Reading a nanobody interface on ribosomal protein bL27m

A phenylalanine stands on a strand of our target, large ribosomal subunit protein bL27m, with a glycine-rich strand nearby and a loop that carries an arginine next to an aspartate. The binder is a nanobody of 114 residues. Every structure here is computed, and every effect reflects how a predicted interface is rated, with nothing measured.

The target sequence: MATKKSGGSSRNGRDSKGRRLGVKLFGGEYATIGSIIVRQRGTKILPYKNVGLGRDHTIFALKEGIVSYYKDKTKTYVSIV

The starting nanobody: QVQLVESGGGLVQAGGSLRLSCAASGSISDANLTGWYRQAPGKQRELVAAIFWDGRLEYADSVKGRFTLSRDNAKNTVYLQMNSLKPEDTAVYYCNVVELDSYWGQGTQVTVSS

Computed backbone of the complex, before any changes:
């Protein structure tokens, strides 16, 4: 639930992108098809298996299942398993 | 808000073809994903074919070379041409559009007899 300041004109993408970016489903959580997993400005987290990348770099689930994050040396990926 | 209506399913012999259509009640040109899922009895719903917002096409490995996804944005309709059908393709096929929410059709049965 949003808990910060309420601002009338901030209902558009500014609040959604500037203040509410971040991981929306953490590792181990359940996703349904179409669930938002990550909102981000760039591709800090990359899509891997069973996820899609939206126009605004949002990562969403293509499959029902458990969210799983994997880090290699330099990059973080997310999948649905 | 967006309503999706599938058509074109039915019974067909192995090796045959079917063309599925999905008519949307509104524009689908800006969707993050437009495509088809299928679900066989006792199995999880799986992606068959999708067009992403950037125009990229994805196909399940099991249907590559046999199925072709296309979209007509002027008619808000997406099509799945299914050739060389196999009994393993038997399933309910669902149209899916992802925008802010994920929208689904009611499904159309495809049955492929051997």
């Amino acid at each position: 639930m949003a808990t910060k300041k309420s601002g009338g004109s901030s209902r558009n993408g500014r609040d959604s992108k500037g203040r509410r970016l971040g991981v929306k489903l953490f590792g181990g959580e359940y996703a349904t098809i179409g669930s938002i997993i990550v909102r981000q400005r760039g591709t800090k987290i990359l899509p891997y298996k069973n996820v899609g990348l939206g126009r605004d770099h949002t990562i969403f689930a293509l499959k029902e299942g458990i969210v799983s994050y994997y880090k290699d040396k330099t990059k973080t990926y997310v999948s649905i398993v | 808000q967006v309503q999706l209506v599938e058509s074109g399913g039915g019974l067909v012999q192995a090796g045959g073809s079917l063309r599925l259509s999905c008519a949307a009640s509104g524009s689908i040109s800006d969707a993050n994903l437009t495509g088809w899922y299928r679900q066989a009895p006792g199995k999880q719903r799986e992606l068959v074919a999708a067009i992403f917002w950037d125009g990229r096409l994805e196909y399940a490995d099991s249907v590559k070379g046999r199925f072709t996804l296309s979209r007509d944005n002027a008619k808000n309709t997406v099509y799945l041409q299914m050739n060389s059908l196999k009994p393993e393709d038997t399933a309910v096929y669902y149209c899916n559009v992802v925008e802010l929410d994920s929208y689904w059709g009611q499904g159309t049965q495809v049955t492929v007899s051997s």

Numbering runs sequentially along each chain and follows no antibody scheme. At the start, the target's Phe60 is met by the binder's Asn32 and Leu33 in CDR1 and Val98 in CDR3. From CDR2, Phe52 rests on the target's Leu62, and Trp53 lies along its Gly54 and Arg55. Framework residues Tyr37, Arg45 and Trp104 gather around the target's Ile33. Each candidate mutates the reference, meaning the best design so far, and is compared with it.

We begin with tyrosine in place of Phe52, a mutation classed as affinity-reducing in the prediction. The phenylalanine sits against the target's Leu62, whereas the tyrosine only grazes that leucine and the target's Gly52, Leu53 and Phe60. The added hydroxyl seems to keep the ring from settling on this nonpolar surface.

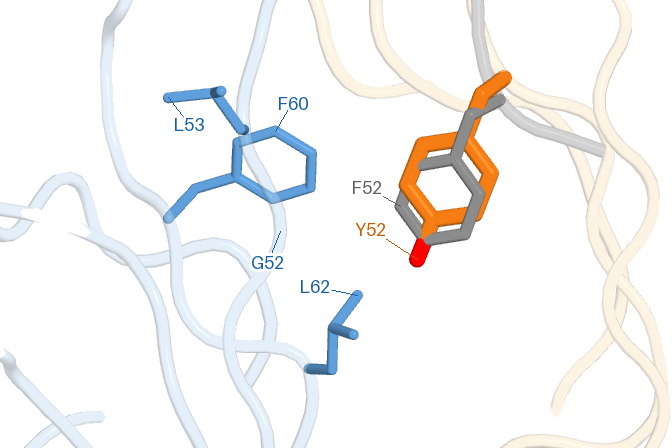
Tyrosine in place of Phe52 near target Gly52, Leu53, Phe60 and Leu62, with the old side chain gray, the new one orange and target residues blue. Each close-up shows one of several predicted models, with close polar atoms joined by dashes; a bond that most other predictions lack is treated as absent in the text.

Leucine in place of Trp53 probably impairs binding severely. Tryptophan covers the target's Gly54 and Arg55 and hydrogen-bonds to the backbone of its Leu53. With leucine, no dependable complex emerges. Glycine leaves room for a flat ring to lie close to the backbone, and leucine offers neither that ring nor a side-chain hydrogen-bond donor.

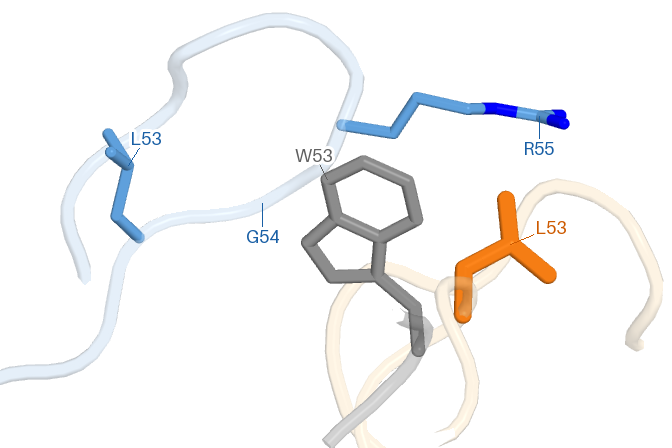
Leucine in place of Trp53, with target Leu53, Gly54 and Arg55.

Swapped into the reference together, threonine in place of Asn32 and alanine in place of Phe52 are predicted to weaken binding greatly. Asn32 lies against the target's Gly54 and Phe60 and hydrogen-bonds to its Arg55 backbone, while Phe52 covers its Leu62. The candidate has no reliable placement, and we cannot divide the blame between the mutations.

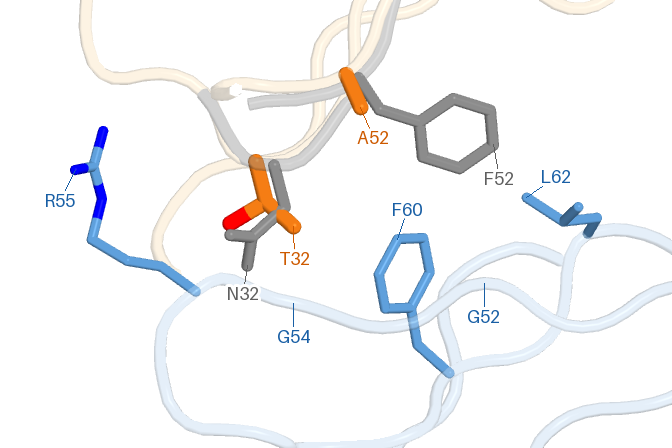
Threonine in place of Asn32 and alanine in place of Phe52, overlaid on the earlier pose, with target Gly54, Arg55, Phe60 and Leu62.

With valine in place of Asn32, the modelled binder badly underperforms the reference. Its position on the target becomes uncertain. Valine is close to asparagine in size, but it branches early and has no polar group, so it presumably cannot keep the hydrogen bond to the target's Arg55 backbone.

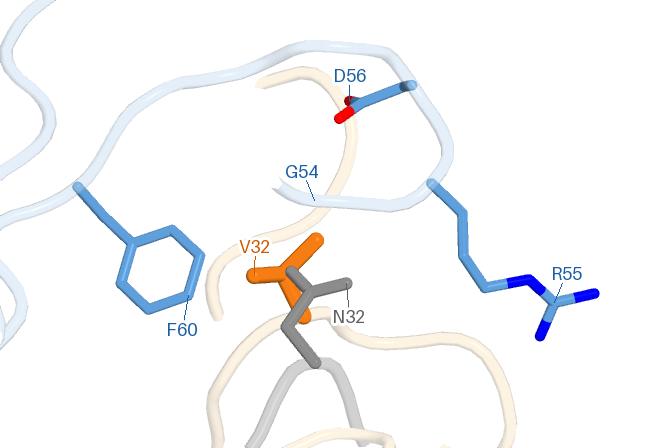
Valine in place of Asn32, with target Gly54, Arg55, Asp56 and Phe60.

Alanine in place of Asn32, with phenylalanine in place of Val98, is predicted to make a much poorer binder. Both original residues touch the target's Phe60, and the candidate finds no convincing fit. Alanine removes a polar group while phenylalanine adds bulk, and either could be responsible.

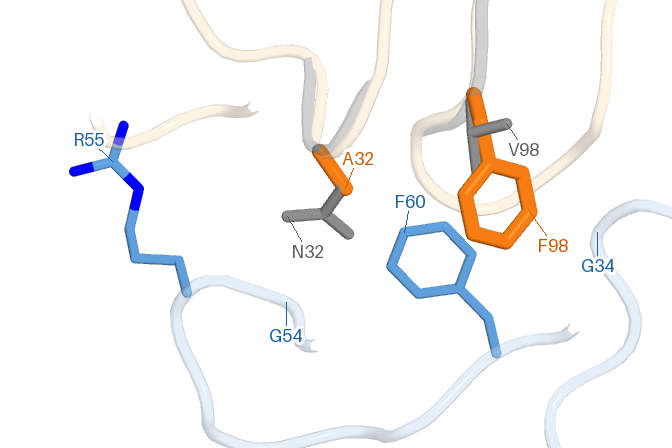
Alanine in place of Asn32 and phenylalanine in place of Val98, overlaid on the earlier pose, with target Gly54, Arg55 and Phe60.

Should we put valine in place of Phe52, recognition of the target is expected to deteriorate sharply. The ring that rests on the target's Leu62 is gone, and the complex can no longer be modelled with confidence. Being hydrophobic is apparently not enough here, perhaps because valine lacks the reach.

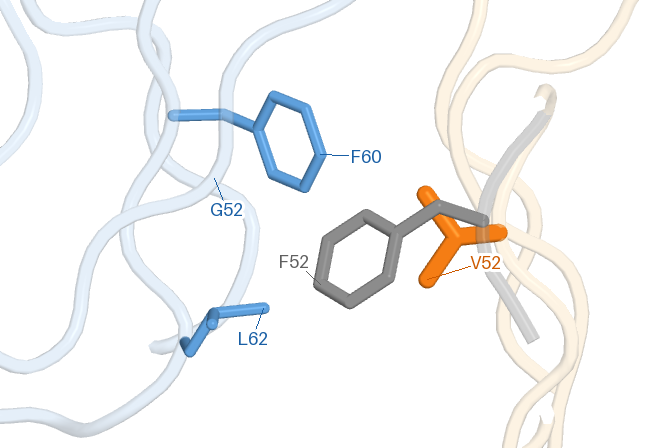
Valine in place of Phe52, with target Gly52, Phe60 and Leu62.

Arginine in place of Asn32 is classed, by prediction, as strongly affinity-reducing. Asparagine fits against the target's Gly54 and Phe60, but the arginine candidate has no settled binding mode. A long side chain may be hard to house there, and it would bring positive charge toward the target's Arg55.

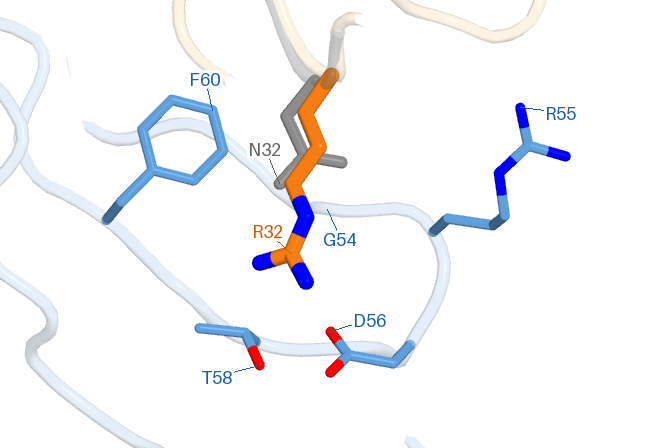
Arginine in place of Asn32, overlaid on the earlier pose, with target Gly54, Arg55, Asp56 and Phe60.

Aspartate in place of Asn32 probably improves binding, according to the prediction. It keeps the contacts with the target's Gly54 and Phe60 and the hydrogen bond to the Arg55 backbone, and the binder's Phe52 now also meets the target's Gly52. Aspartate has nearly the shape of asparagine, and its charge may strengthen the hydrogen bond and suit the neighboring arginine. This candidate becomes the reference.

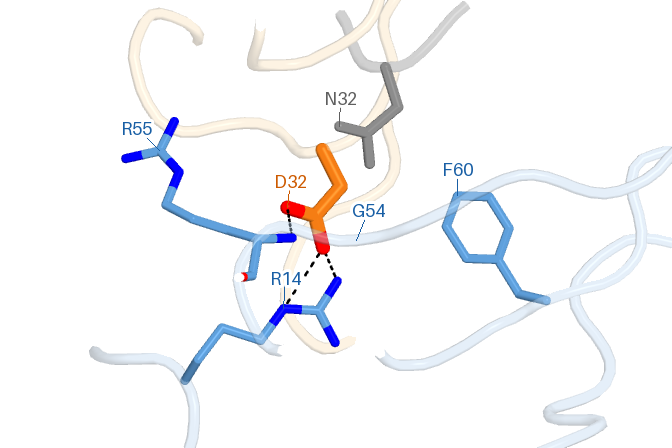
Aspartate in place of Asn32, with target Arg14, Gly54, Arg55 and Phe60.

Introduced together in CDR3, tryptophan in place of Glu99 and phenylalanine in place of Leu100 lower predicted binding. Position 99 has no lasting contact either way. Leu100 only brushes the target's Arg11, Asn12 and Arg19, while phenylalanine leans on its Arg19 and Arg39. Closer contact is thus no guarantee of a better design, and the contacts leave this loss unexplained.

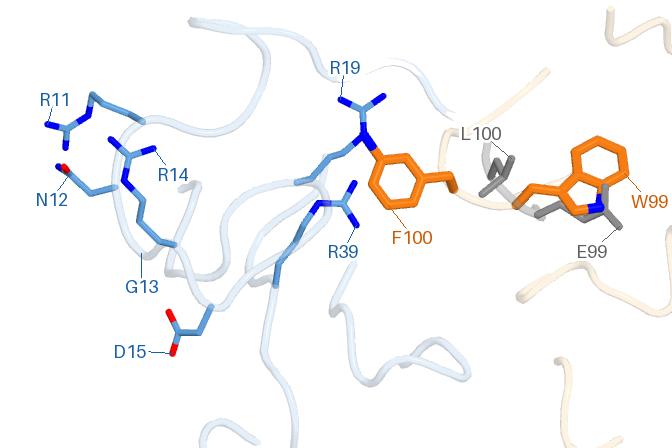
Tryptophan in place of Glu99 and phenylalanine in place of Leu100, with target Arg11, Asn12, Arg19 and Arg39.

With serine in place of Leu33, the modelled binder performs much like the reference. Serine still touches the target's Phe60. Elsewhere, the binder's Gln44 gains a hydrogen bond to the target's Glu64 backbone, and its Phe52 leaves the target's Gly52. Leucine's bulk appears dispensable, but with no clear gain the reference keeps it.

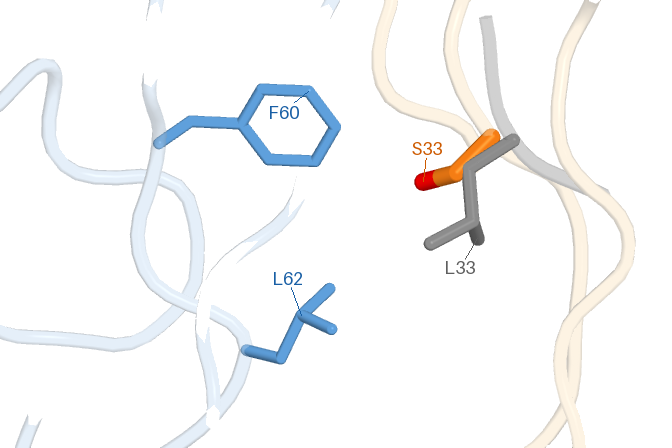
Serine in place of Leu33, with target Phe60 and Leu62.

Glutamate in place of Trp53 is predicted to leave a far poorer binder. One might hope for a salt bridge to the target's Arg55, yet no trustworthy arrangement appears. Like leucine, glutamate lacks the broad ring that covers the target's Gly54 and the ring NH that can donate to its Leu53 backbone.

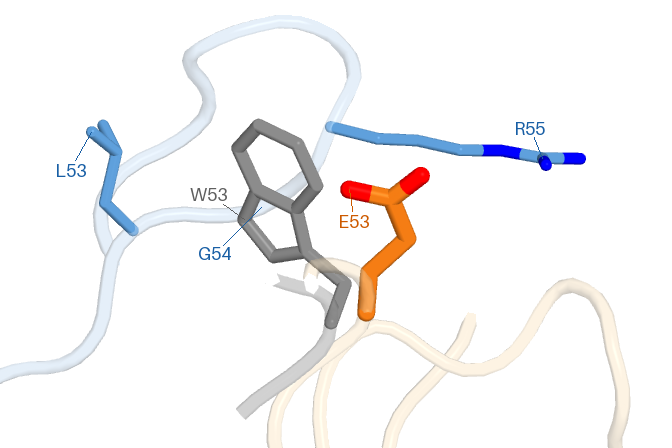
Glutamate in place of Trp53, with target Leu53, Gly54 and Arg55.

Should we put arginine in place of Asp30 in CDR1, recognition is expected to continue essentially unaltered. The aspartate forms a salt bridge with the target's Arg55, which the new arginine hardly reaches. Since even reversing the charge matters so little, this bridge seems to contribute little. The reference stands.

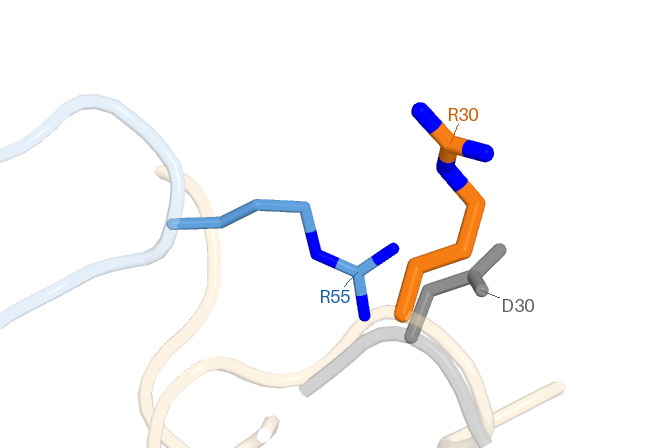
Arginine in place of Asp30, with target Arg55.

Tyrosine in place of Leu33 falls in the strongly affinity-reducing class of predictions. Leucine lies against the target's Phe60, and with tyrosine the docking becomes unreliable. Given that serine is tolerated, the likely trouble is too little room for a large ring.

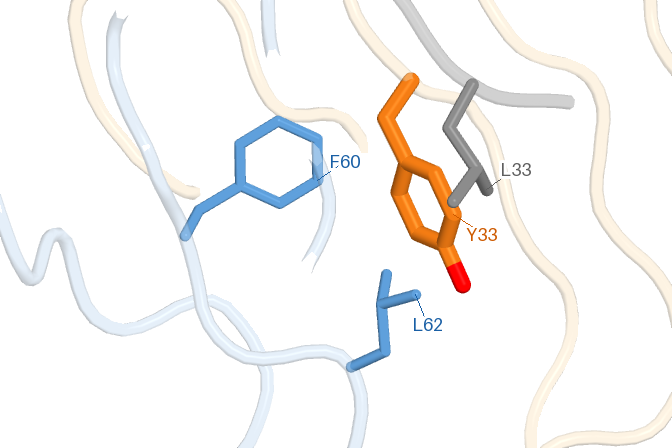
Tyrosine in place of Leu33, with target Phe60 and Leu62.

Glutamate in place of Asp32 probably impairs binding a great deal. It still meets the target's Gly54 and Phe60 and bonds to the Arg55 backbone, and the binder's Asp30 even adds a backbone hydrogen bond to that arginine. However, its carboxylate lies near the like charge of the target's Asp56. Repulsion and the strain of an extra methylene may both contribute, though the contacts hardly explain so large a drop.

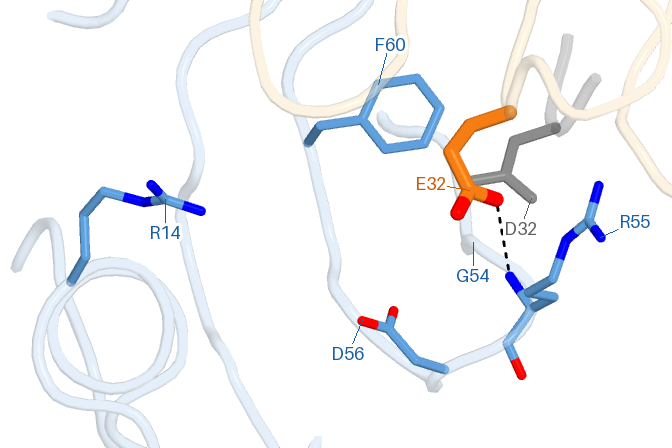
Glutamate in place of Asp32, with target Gly54, Arg55, Asp56 and Phe60.

Swapped into the reference, proline in place of Leu33 greatly weakens predicted binding. In place of leucine's contact with the target's Phe60, we get no credible complex. Proline restricts the backbone and removes its NH, which could distort CDR1 right beside the binder's Asp32.

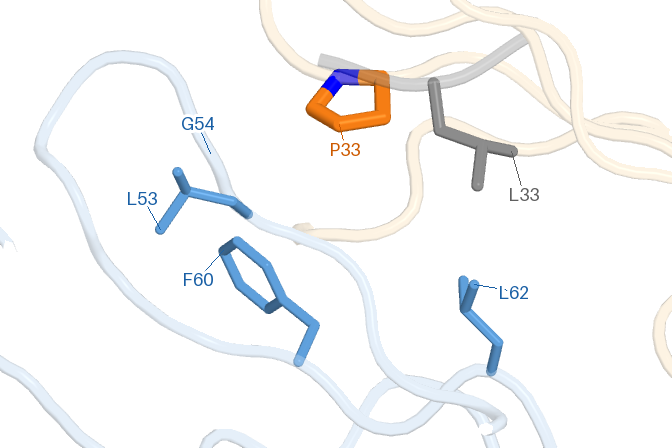
Proline in place of Leu33, with target Leu53, Gly54, Phe60 and Leu62.

With threonine in place of Ser102 in CDR3, the modelled binder outperforms the reference. Serine makes no persistent contact, while threonine just reaches the target's Gly34, and the binder's Phe52 loses its contact with the target's Gly52. These small shifts do not really explain the gain, although a branched side chain might steady the loop. This candidate is the new reference.

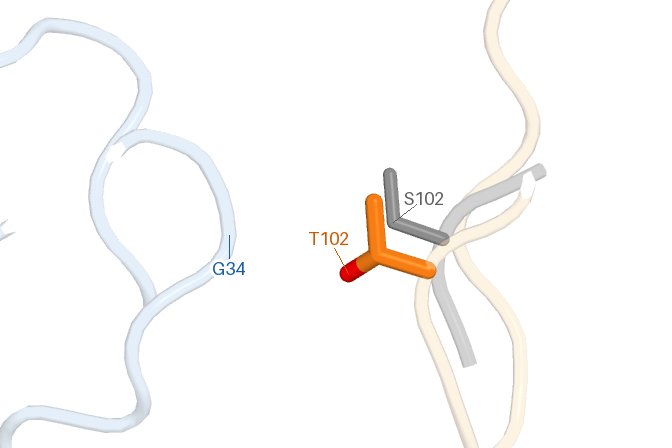
Threonine in place of Ser102, with target Gly34.

Glutamate in place of Leu100, with aspartate in place of Thr102, is predicted to give a much poorer binder. In the reference, Leu100 makes a backbone hydrogen bond to the target's Arg19, and Thr102 skims its Gly34. The candidate cannot be placed with any assurance. Added negative charge fails to help despite the target's arginines, though we cannot say which mutation does the harm.

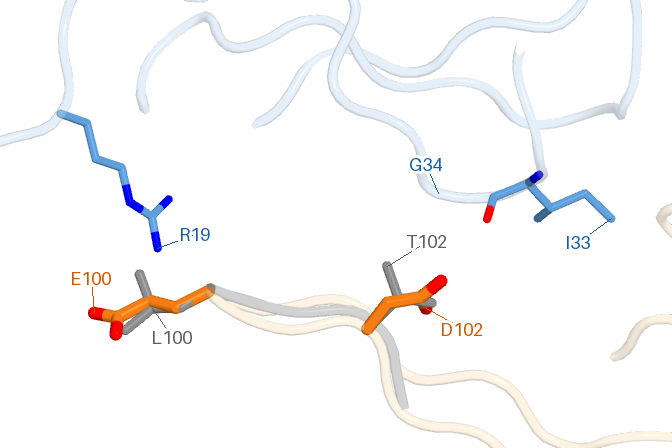
Glutamate in place of Leu100 and aspartate in place of Thr102, overlaid on the earlier pose, with target Arg19, Ile33 and Gly34.

Should we combine glutamine in place of Glu58 with isoleucine in place of Val98, recognition is expected to improve. Position 58, in CDR2, only grazes the target's Leu62 before and after, and position 98 stays against its Phe60. Isoleucine may fill that space better, and glutamine removes a charge near a nonpolar residue, but neither mutation is tested alone. Both are carried forward.

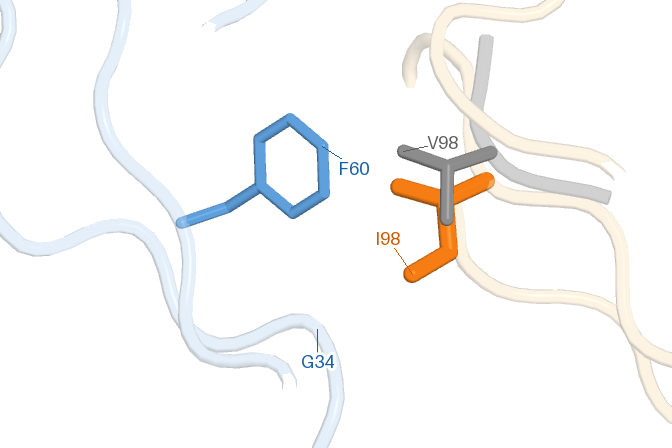
Glutamine in place of Glu58 and isoleucine in place of Val98, with target Gly34 and Phe60.

That candidate is the best overall, carrying Asp32, Gln58, Ile98 and Thr102. Its interface is modelled with confidence, and it is predicted to bind far better than the starting nanobody.

The final sequence: QVQLVESGGGLVQAGGSLRLSCAASGSISDADLTGWYRQAPGKQRELVAAIFWDGRLQYADSVKGRFTLSRDNAKNTVYLQMNSLKPEDTAVYYCNVIELDTYWGQGTQVTVSS

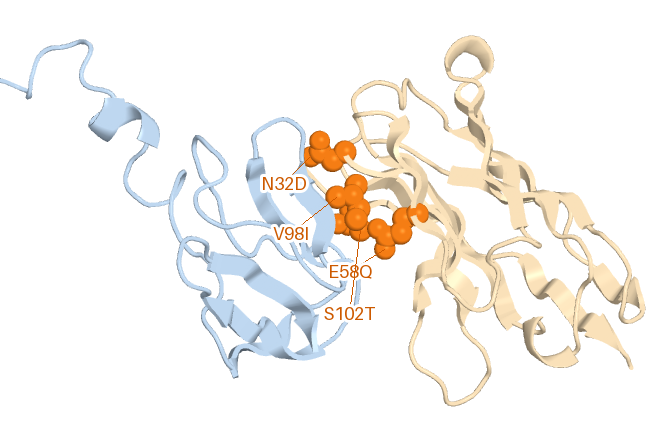
The whole final complex, with the target pale blue, the binder pale orange and side chains that differ from the start as orange spheres.

What, then, does this target want? The predictions favor a short hydrogen-bonding side chain at binder position 32, lying against the target's Gly54 and Phe60 and reaching its Arg55 backbone. Aspartate does best, even though it too lies near the target's Asp56 in the final model. They favor tryptophan at 53 along the target's Leu53 to Arg55, and phenylalanine at 52 on its Leu62. Beside the target's Phe60, leucine or serine serves at 33, and isoleucine at 98 is favored in company with glutamine at 58. Threonine is preferred to serine at 102.

The framework completes the interface, though it is never mutated here. The binder's Tyr37, Arg45 and Trp104 surround the target's Ile33, while Tyr37 and Gln44 hydrogen-bond to the backbone of its Leu62 and Glu64 respectively.

The predictions disfavor long or nonpolar side chains at 32, tyrosine or proline at 33, loss of the ring at 52 or 53, and a hydroxyl on the ring at 52. They also disfavor the aromatic pair at 99 and 100 and the acidic pair at 100 and 102. On this arginine-rich target, shape and backbone hydrogen bonding appear to count for more than simply adding opposite charges.